Student: The target is an MmcQ/YjbR family DNA-binding protein from Curtobacterium, or possibly one domain of it: MDGTTLHTIVARTAMALPAVTETQPFGEGTDVYKVVDKMFAMNAELRGVAIVNLKCAPPHGAALVRDHPEITPGWHMDKRHWITLSPGEGIDEQMVEDLVANAWDLVVAGLPRARRPYDPGRGAGPA

The starting design is a 76-residue minibinder: MLSARDRRFLRAFRRAARYFRARGDKRLAFLFRRAAKYAEQGQLEYFAYLYRRYIRRDARRFARRFGYRDLARLFR

Computed backbone of the complex, before any changes:
């Protein structure tokens, strides 16, 4: 897929997830996607080429980097917990959607229970 | 380990995802693929809680069109 398509898929997917905000803290050309004020995805450009940074579990990120030339350890991010996607034919729409959703899941799982957008029932069982 | 109810919802969500993808609705196709994943994990009510306001109308329309009464109730 090309870079414009990659960025479009990420933006659409991130904004479909609960409690997501989009901001441009680094100016135009960079879109940051957060859930409860924690970044999970970023659309950016590197020397005019579209890239995407996504939070990723270290074993999963290592496997993705091994198996996909389009996927590298996080650019200017914690390389253990972030991956970078570049345009290319080895990634498809559903794969990108799933990686964005996985990034959101990871950030939410790491939030304190009181701040999670989706876990009101675990601590609150029937009164 | 899936209940019979969760398996029914899994099949319905997978059908919904294919239906909306064939019609070009990439957002709803994605959301119903998410629903299927939550059903596989036994977290169906949790998905409905999180995503109700994002897919409620379309989930109910799909459910009525194809006879998924339980699905319509889940997103009431």
């Amino acid at each position: 897929m090309d870079g414009t398509t990659l960025h479009t898929i990420v933006a659409r997917t991130a904004m479909a997830l609960p409690a997501v905000t989009e901001t441009q803290p680094f100016g135009e050309g960079t879109d940051v996607y957060k859930v409860v004020d924690k970044m999970f995805a970023m659309n950016a450009e590197l020397r005019g080429v579209a890239i995407v940074n996504l939070k990723c579990a270290p074993p999963h990120g290592a496997a993705l980097v091994r198996d996909h030339p389009e996927i590298t350890p996080g650019w200017h991010m914690d390389k253990r917990h972030w991956i970078t996607l570049s345009p290319g034919e080895g990634i498809d729409e559903q794969m990108v959607e799933d990686l964005v959703a996985n990034a959101w899941d990871l950030v939410v799982a790491g939030l304190p229970r009181a701040r999670r957008p989706y876990d009101p029932g675990r601590g609150a069982g029937p009164a | 380990m899936l209940s019979a109810r969760d398996r029914r919802f899994l099949r319905a969500f997978r059908r919904a995802a294919r239906y909306f993808r064939a019609r070009g609705d990439k957002r709803l196709a994605f959301l119903f693929r998410r629903a299927a994943k939550y059903a596989e994990q036994g977290q169906l009510e949790y998905f409905a809680y999180l995503y109700r306001r994002y897919i409620r109308r379309d989930a109910r329309r799909f459910a009525r069109r194809f006879g998924y009464r339980d699905l319509a109730r889940l997103f009431r």

Where do they meet?

Tutor: Binder helix 2 lies against the target's helices, at a nonpolar patch around A16 and A101 bordered by acidic E93, E97, D98 and D105. Binder helix 3 meets the target's loops at L17, P18, P117 and Y118. Every structure and binding verdict here is computed rather than measured. Each step makes a replacement in the template, the best binder so far.

Student: The first step is R27L, in helix 2, where the arginine only grazes target R12 and A16. Should it be avoided?

Tutor: Yes, predicted binding drops sharply, and no reliable pose emerges. Such light contacts don't explain the loss.

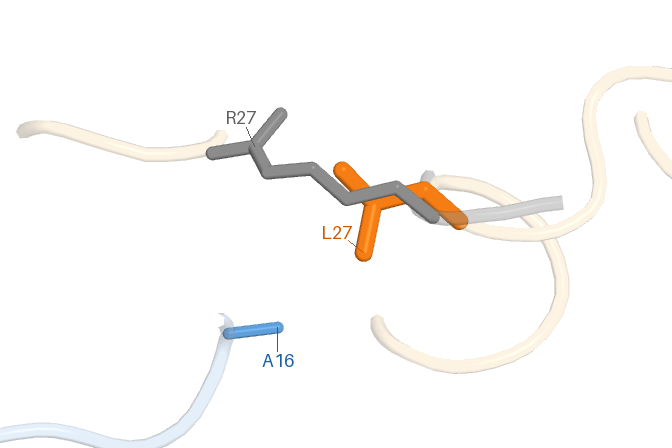
R27L near target A16, with the old side chain gray, the new one orange and target residues blue. Here and below, any dashes link polar atoms that lie close in one sampled model; the text counts only contacts that most of the models share.

Student: F30, in helix 2, rests against target T13, A16, L17, E97 and A101. Would the binder bind better or worse after F30R?

Tutor: Much worse, by prediction, with no dependable placement. The ring covers a mostly nonpolar patch, where burying a charge is probably costly.

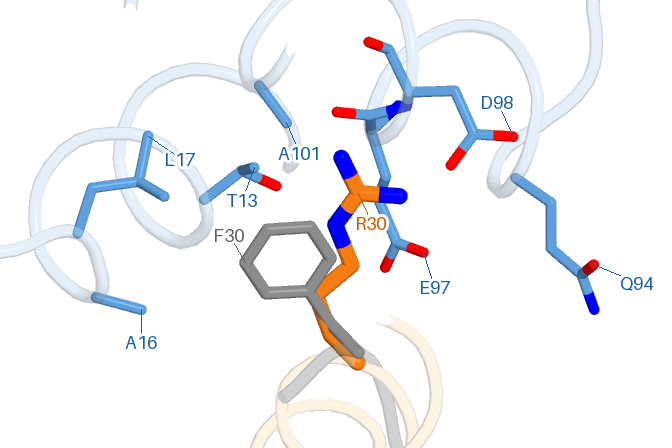
F30R laid onto the earlier pose, by target T13, A16, L17, E97 and A101.

Student: R21, in helix 1, just brushes target Q94. Where does R21Y stand relative to the template?

Tutor: About level in predicted binding, so the template stays. Tyrosine just brushes target E93, apparently trading one marginal contact for another.

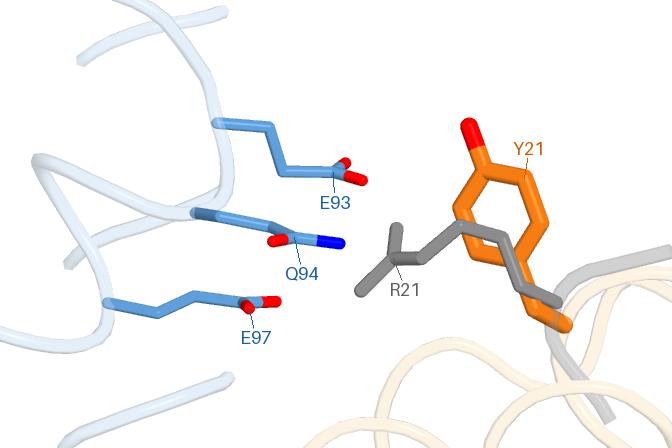
R21Y beside target E93, Q94 and E97.

Student: R33, in helix 2, hydrogen-bonds to target Q94 and forms salt bridges with E97 and D98. Would dropping R33Y from the panel mean missing a better binder?

Tutor: No, drop it; predicted binding declines steeply and the pose becomes uncertain. A neutral ring presumably cannot replace a positive charge between two acids.

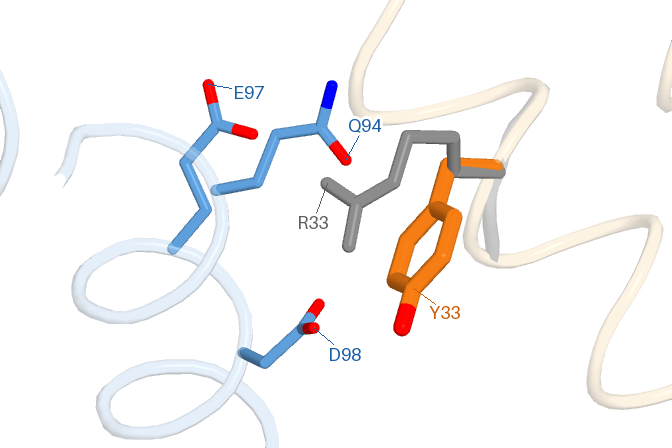
R33Y laid onto the earlier pose, by target Q94, E97 and D98.

Student: A72, in helix 4, has no lasting contact with the target. Should A72L be avoided?

Tutor: No, it boosts predicted binding and joins the template. Leucine makes no steady contact either, though binder K37 gains a hydrogen bond to target N102. It might improve the binder's own packing, but that is a guess.

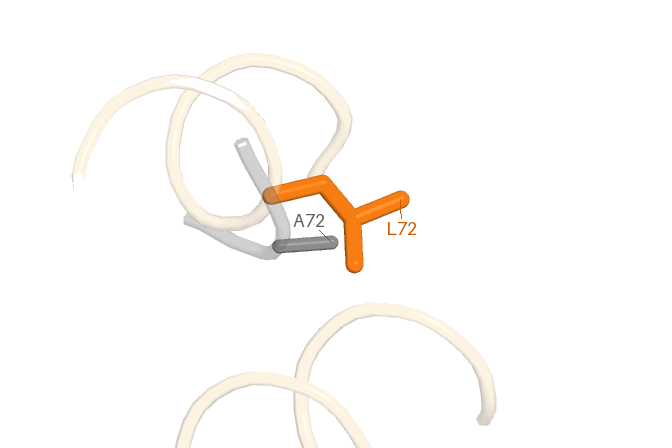
A72L, with no target residue close enough to draw.

Student: Y51, in helix 3, lies against target L17 and P18. Is binding better or worse after Y51V?

Tutor: Worse, the model suggests. Valine loses those contacts and the pose shifts. Binder R34 and Y38 gain hydrogen bonds to target N102 and D105, while binder L50 leaves target W104. The ring may be needed to seat helix 3.

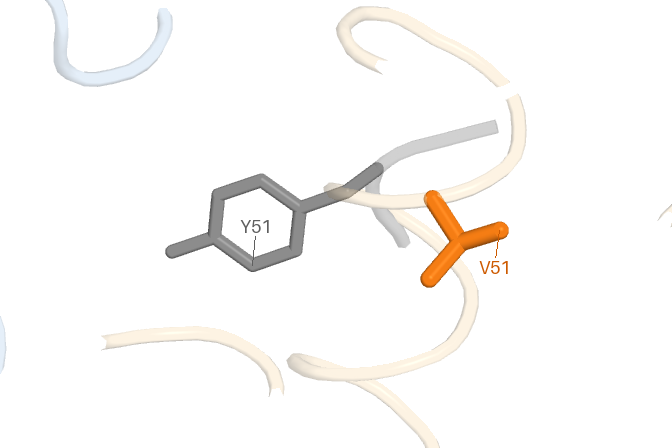
Y51V with the old binder laid onto the new pose, and no target residue close enough to draw.

Student: K26, in helix 2, pairs with target E93 and touches the like-charged target R12. Where does K26R stand?

Tutor: Behind the template in predicted binding. Arginine keeps the salt bridge and both contacts, but hydrogen bonds from binder R33 to target Q94 and binder K37 to target N102 disappear. Its bulkier tip may nudge the helix.

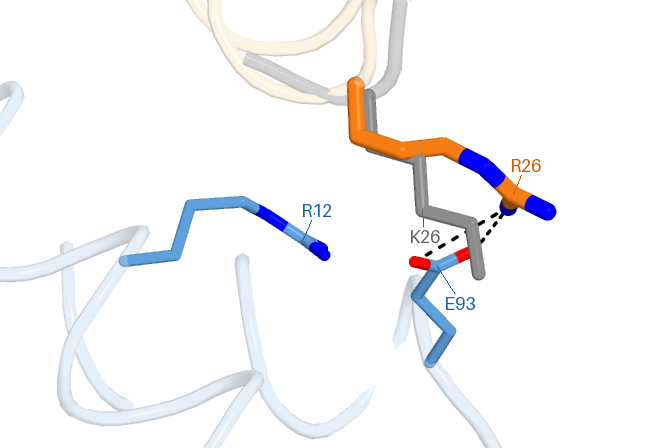
K26R beside target R12 and E93.

Student: R27Q replaces the arginine that grazes target R12 and A16. Would I miss a better binder by dropping it?

Tutor: No, expected binding falls a long way, although glutamine settles against target A16. Both leucine and glutamine remove the positive charge, which may matter, but the contacts don't show why.

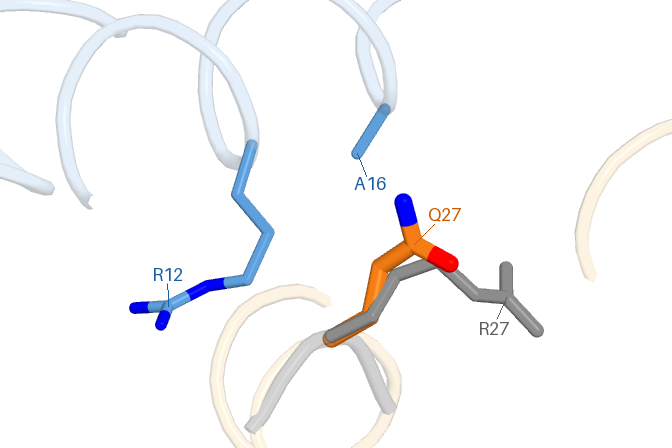
R27Q beside target R12 and A16.

Student: R33M changes the residue that reaches target Q94, E97 and D98. Should it be avoided?

Tutor: Yes, predicted binding plunges, leaving no trustworthy pose. Methionine is long and flexible but forms no salt bridges, so reach alone seems insufficient.

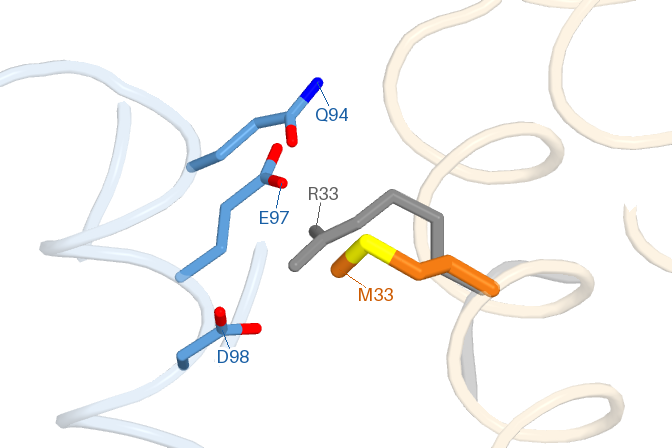
R33M laid onto the earlier pose, by target Q94, E97 and D98.

Student: Would Y51M, replacing the ring against target L17 and P18, bind better or worse?

Tutor: Far worse, according to the prediction. Methionine keeps target P18 but loses L17, and several helix 2 contacts go, although binder Y38 gains a hydrogen bond to target D105. Like valine, it probably lacks the breadth to cover both loop residues.

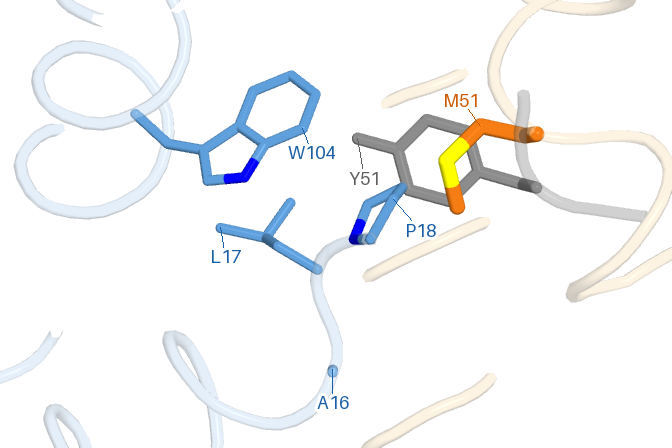
Y51M near target A16, L17, P18 and W104.

Student: Y38, in helix 2, only skims target D105. Where does Y38N stand?

Tutor: Behind the template, as modelled. Asparagine makes no steady contact, binder K26 packs less against target E93, and binder K37 loses its bond to target N102. The ring may support its neighbours indirectly.

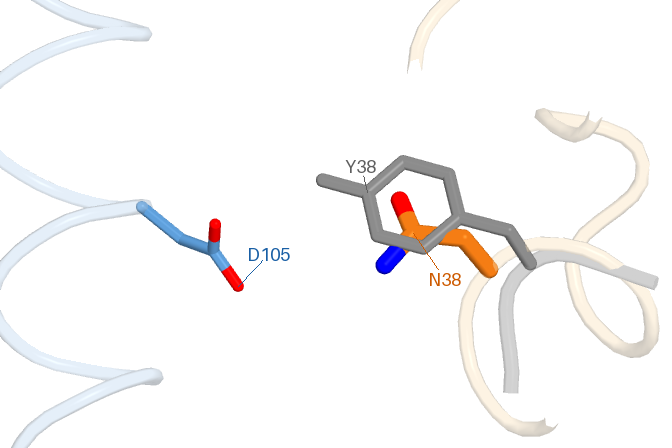
Y38N near target D105.

Student: Y54, in helix 3, touches target P18 and hydrogen-bonds to the backbone of target A19. If I drop Y54Q, do I miss a better binder?

Tutor: Yes, keep it; it is predicted to bind better, and the template now carries A72L+Y54Q. Glutamine retains target P18, though the backbone bond goes, as do hydrogen bonds from binder R33 and K37. A smaller polar group may suit this spot, but the lost bonds leave the gain unexplained.

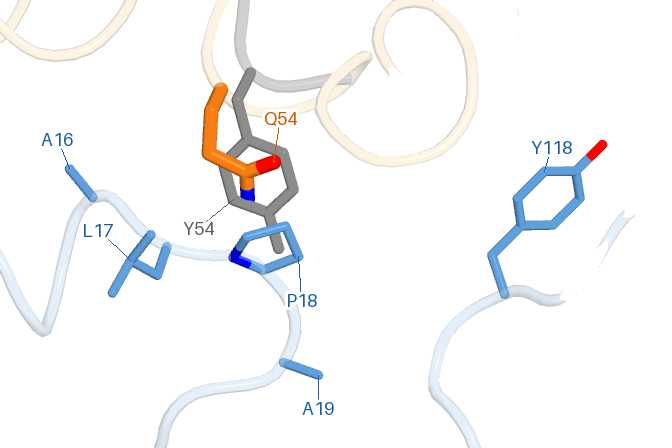
Y54Q near target A16, L17, P18, A19 and Y118.

Student: Y46, in helix 3, sits against target Y118 and P120. Should Y46F be avoided?

Tutor: Yes, computed binding drops heavily. Phenylalanine keeps target Y118 but loses P120, and binder R21 comes close to the like-charged target R12. Only the hydroxyl is removed. It bonds to the backbone of target Y118 in the starting design, so it may help position the ring.

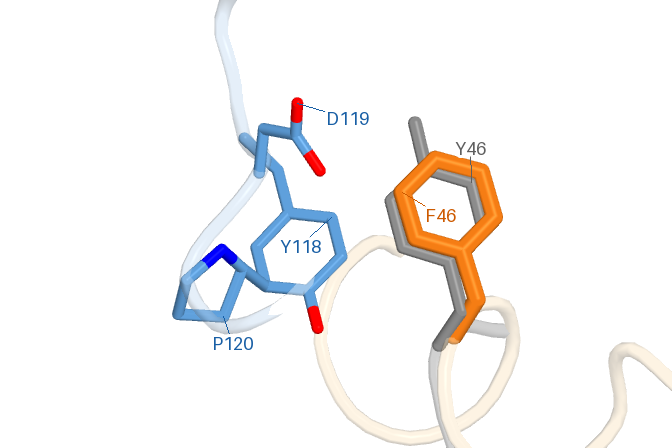
Y46F beside target Y118, D119 and P120.

Student: R34, in helix 2, lies over target A101 and forms a salt bridge with D105. Better or worse after R34N?

Tutor: Much worse in the prediction, with no convincing pose. Asparagine is short and neutral, so it probably supplies neither the packing nor the charge.

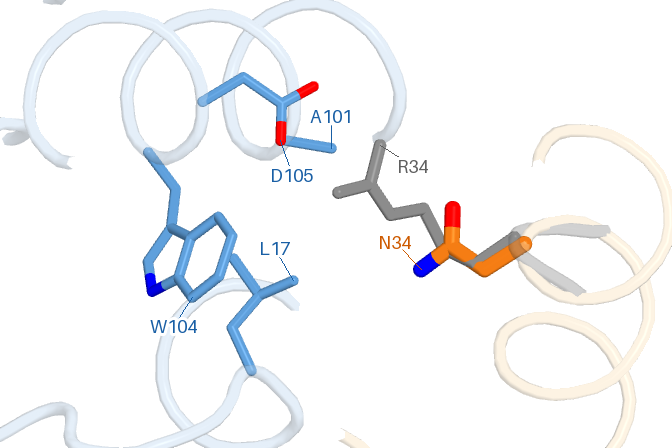
R34N laid onto the earlier pose, by target L17, A101, W104 and D105.

Student: In this template, R21 forms salt bridges with target E93 and E97 and touches Q94. Where does R21T stand?

Tutor: Far behind in predicted binding. Threonine makes no steady contact, and binder L50 leaves target Y118, although binder R53 gains a salt bridge to target D119. The earlier tolerance of tyrosine may reflect how little R21 touches in the starting design.

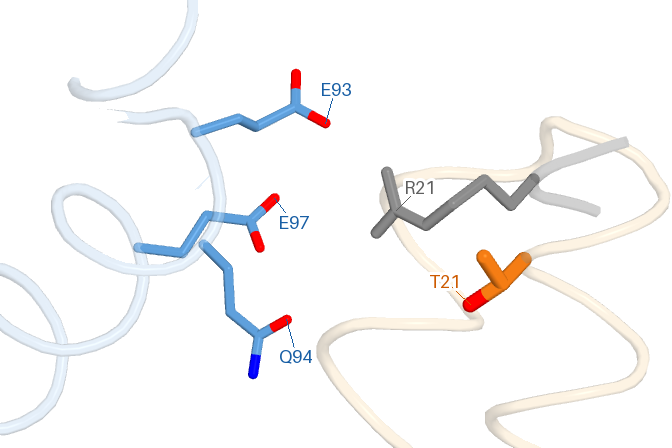
R21T near target E93, Q94 and E97.

Student: R21S replaces that same partner of target E93 and E97. Would dropping it cost me a better binder?

Tutor: No, predicted binding declines greatly. Serine also loses touch with the target. Binder K26 is no longer close to target R12, but any relief from repulsion seems too small to offset the missing salt bridges.

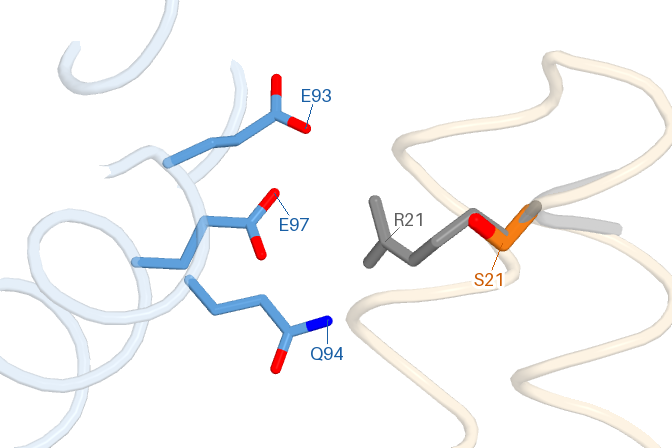
R21S near target E93, Q94 and E97.

Student: Q54 rests on target P18. Should Q54L be avoided?

Tutor: Yes, expected binding drops. Leucine touches both target L17 and P18, and binder Y49 gains target R122, but binder L50 loses target Y118. Since glutamine outranks both tyrosine and leucine, extra hydrophobic surface here may disturb how the helix sits.

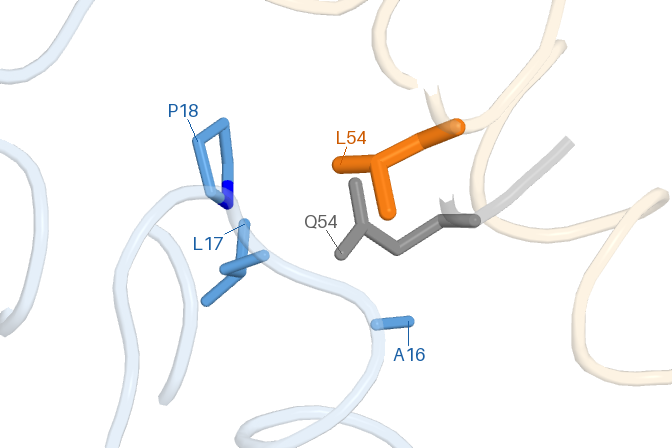
Q54L beside target A16, L17 and P18.

Student: R33 still touches target Q94 and pairs with E97 and D98. Would R33N bind better or worse?

Tutor: Far worse, as computed, and the binder finds no reliable position. Aromatic, nonpolar and polar replacements all fare badly here, which points to the charge.

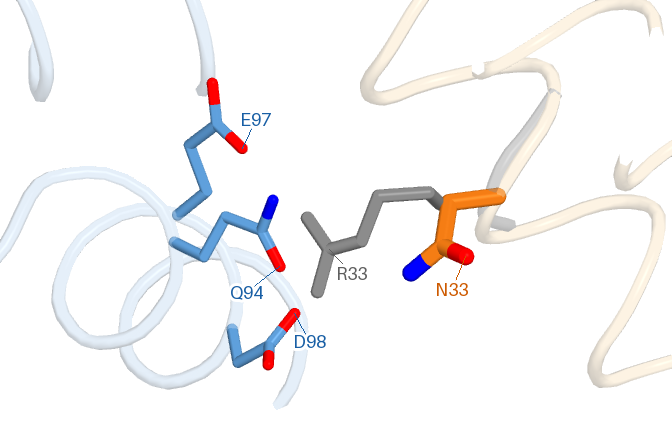
R33N laid onto the earlier pose, by target Q94, E97 and D98.

Student: Y38 now lightly brushes target W104 and D105. Where does Y38V stand?

Tutor: Well behind the template, with a large predicted loss. Valine has no steady contact, while binder R34 newly touches target L17. As with asparagine, losing the ring may unsettle nearby side chains, though its own contacts explain little.

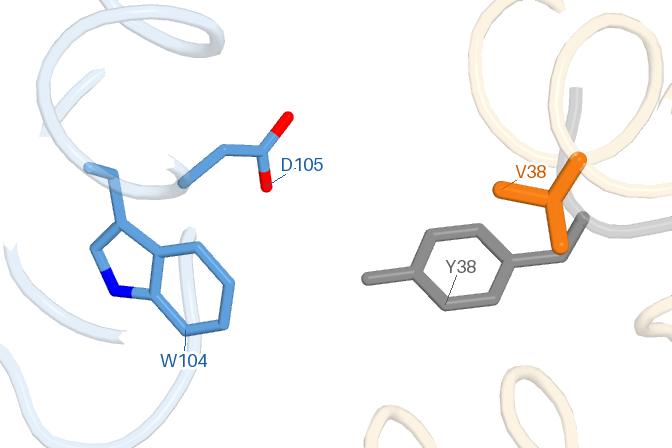
Y38V near target W104 and D105.

Student: Which design is best overall?

Tutor: The one carrying A72L+Y54Q. It has a confidently modelled interface and is predicted to bind far better than the start: MLSARDRRFLRAFRRAARYFRARGDKRLAFLFRRAAKYAEQGQLEYFAYLYRRQIRRDARRFARRFGYRDLLRLFR

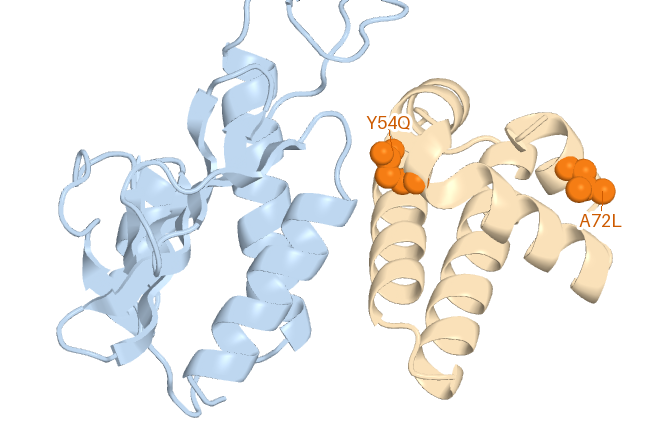
The final complex, with the target pale blue, the binder pale orange and the changed side chains as orange spheres.

Student: So what does this target want from a binder?

Tutor: The predictions favor a nonpolar center bordered by long, positive side chains. Binder F30 covers the patch around target A16, L17 and A101. Binder R33 pairs with target E97 and D98, binder R34 with target D105, and binder R21, in the final design, with target E93 and E97. Facing target E93 and R12, binder position 26 does better with lysine than arginine.

Along the target's loops, the predictions favor binder Y51 against target L17 and P18, binder Y46 with its hydroxyl beside target Y118 and P120, and polar Q54 next to target P18. They also favor binder L72, R27 and Y38, although these touch the target little or not at all.

They argue against putting a charge at binder position 30, neutralizing the arginines that form salt bridges, or shrinking the rings at 38 and 51. An added contact, as with Q54L, is no guarantee of better predicted binding.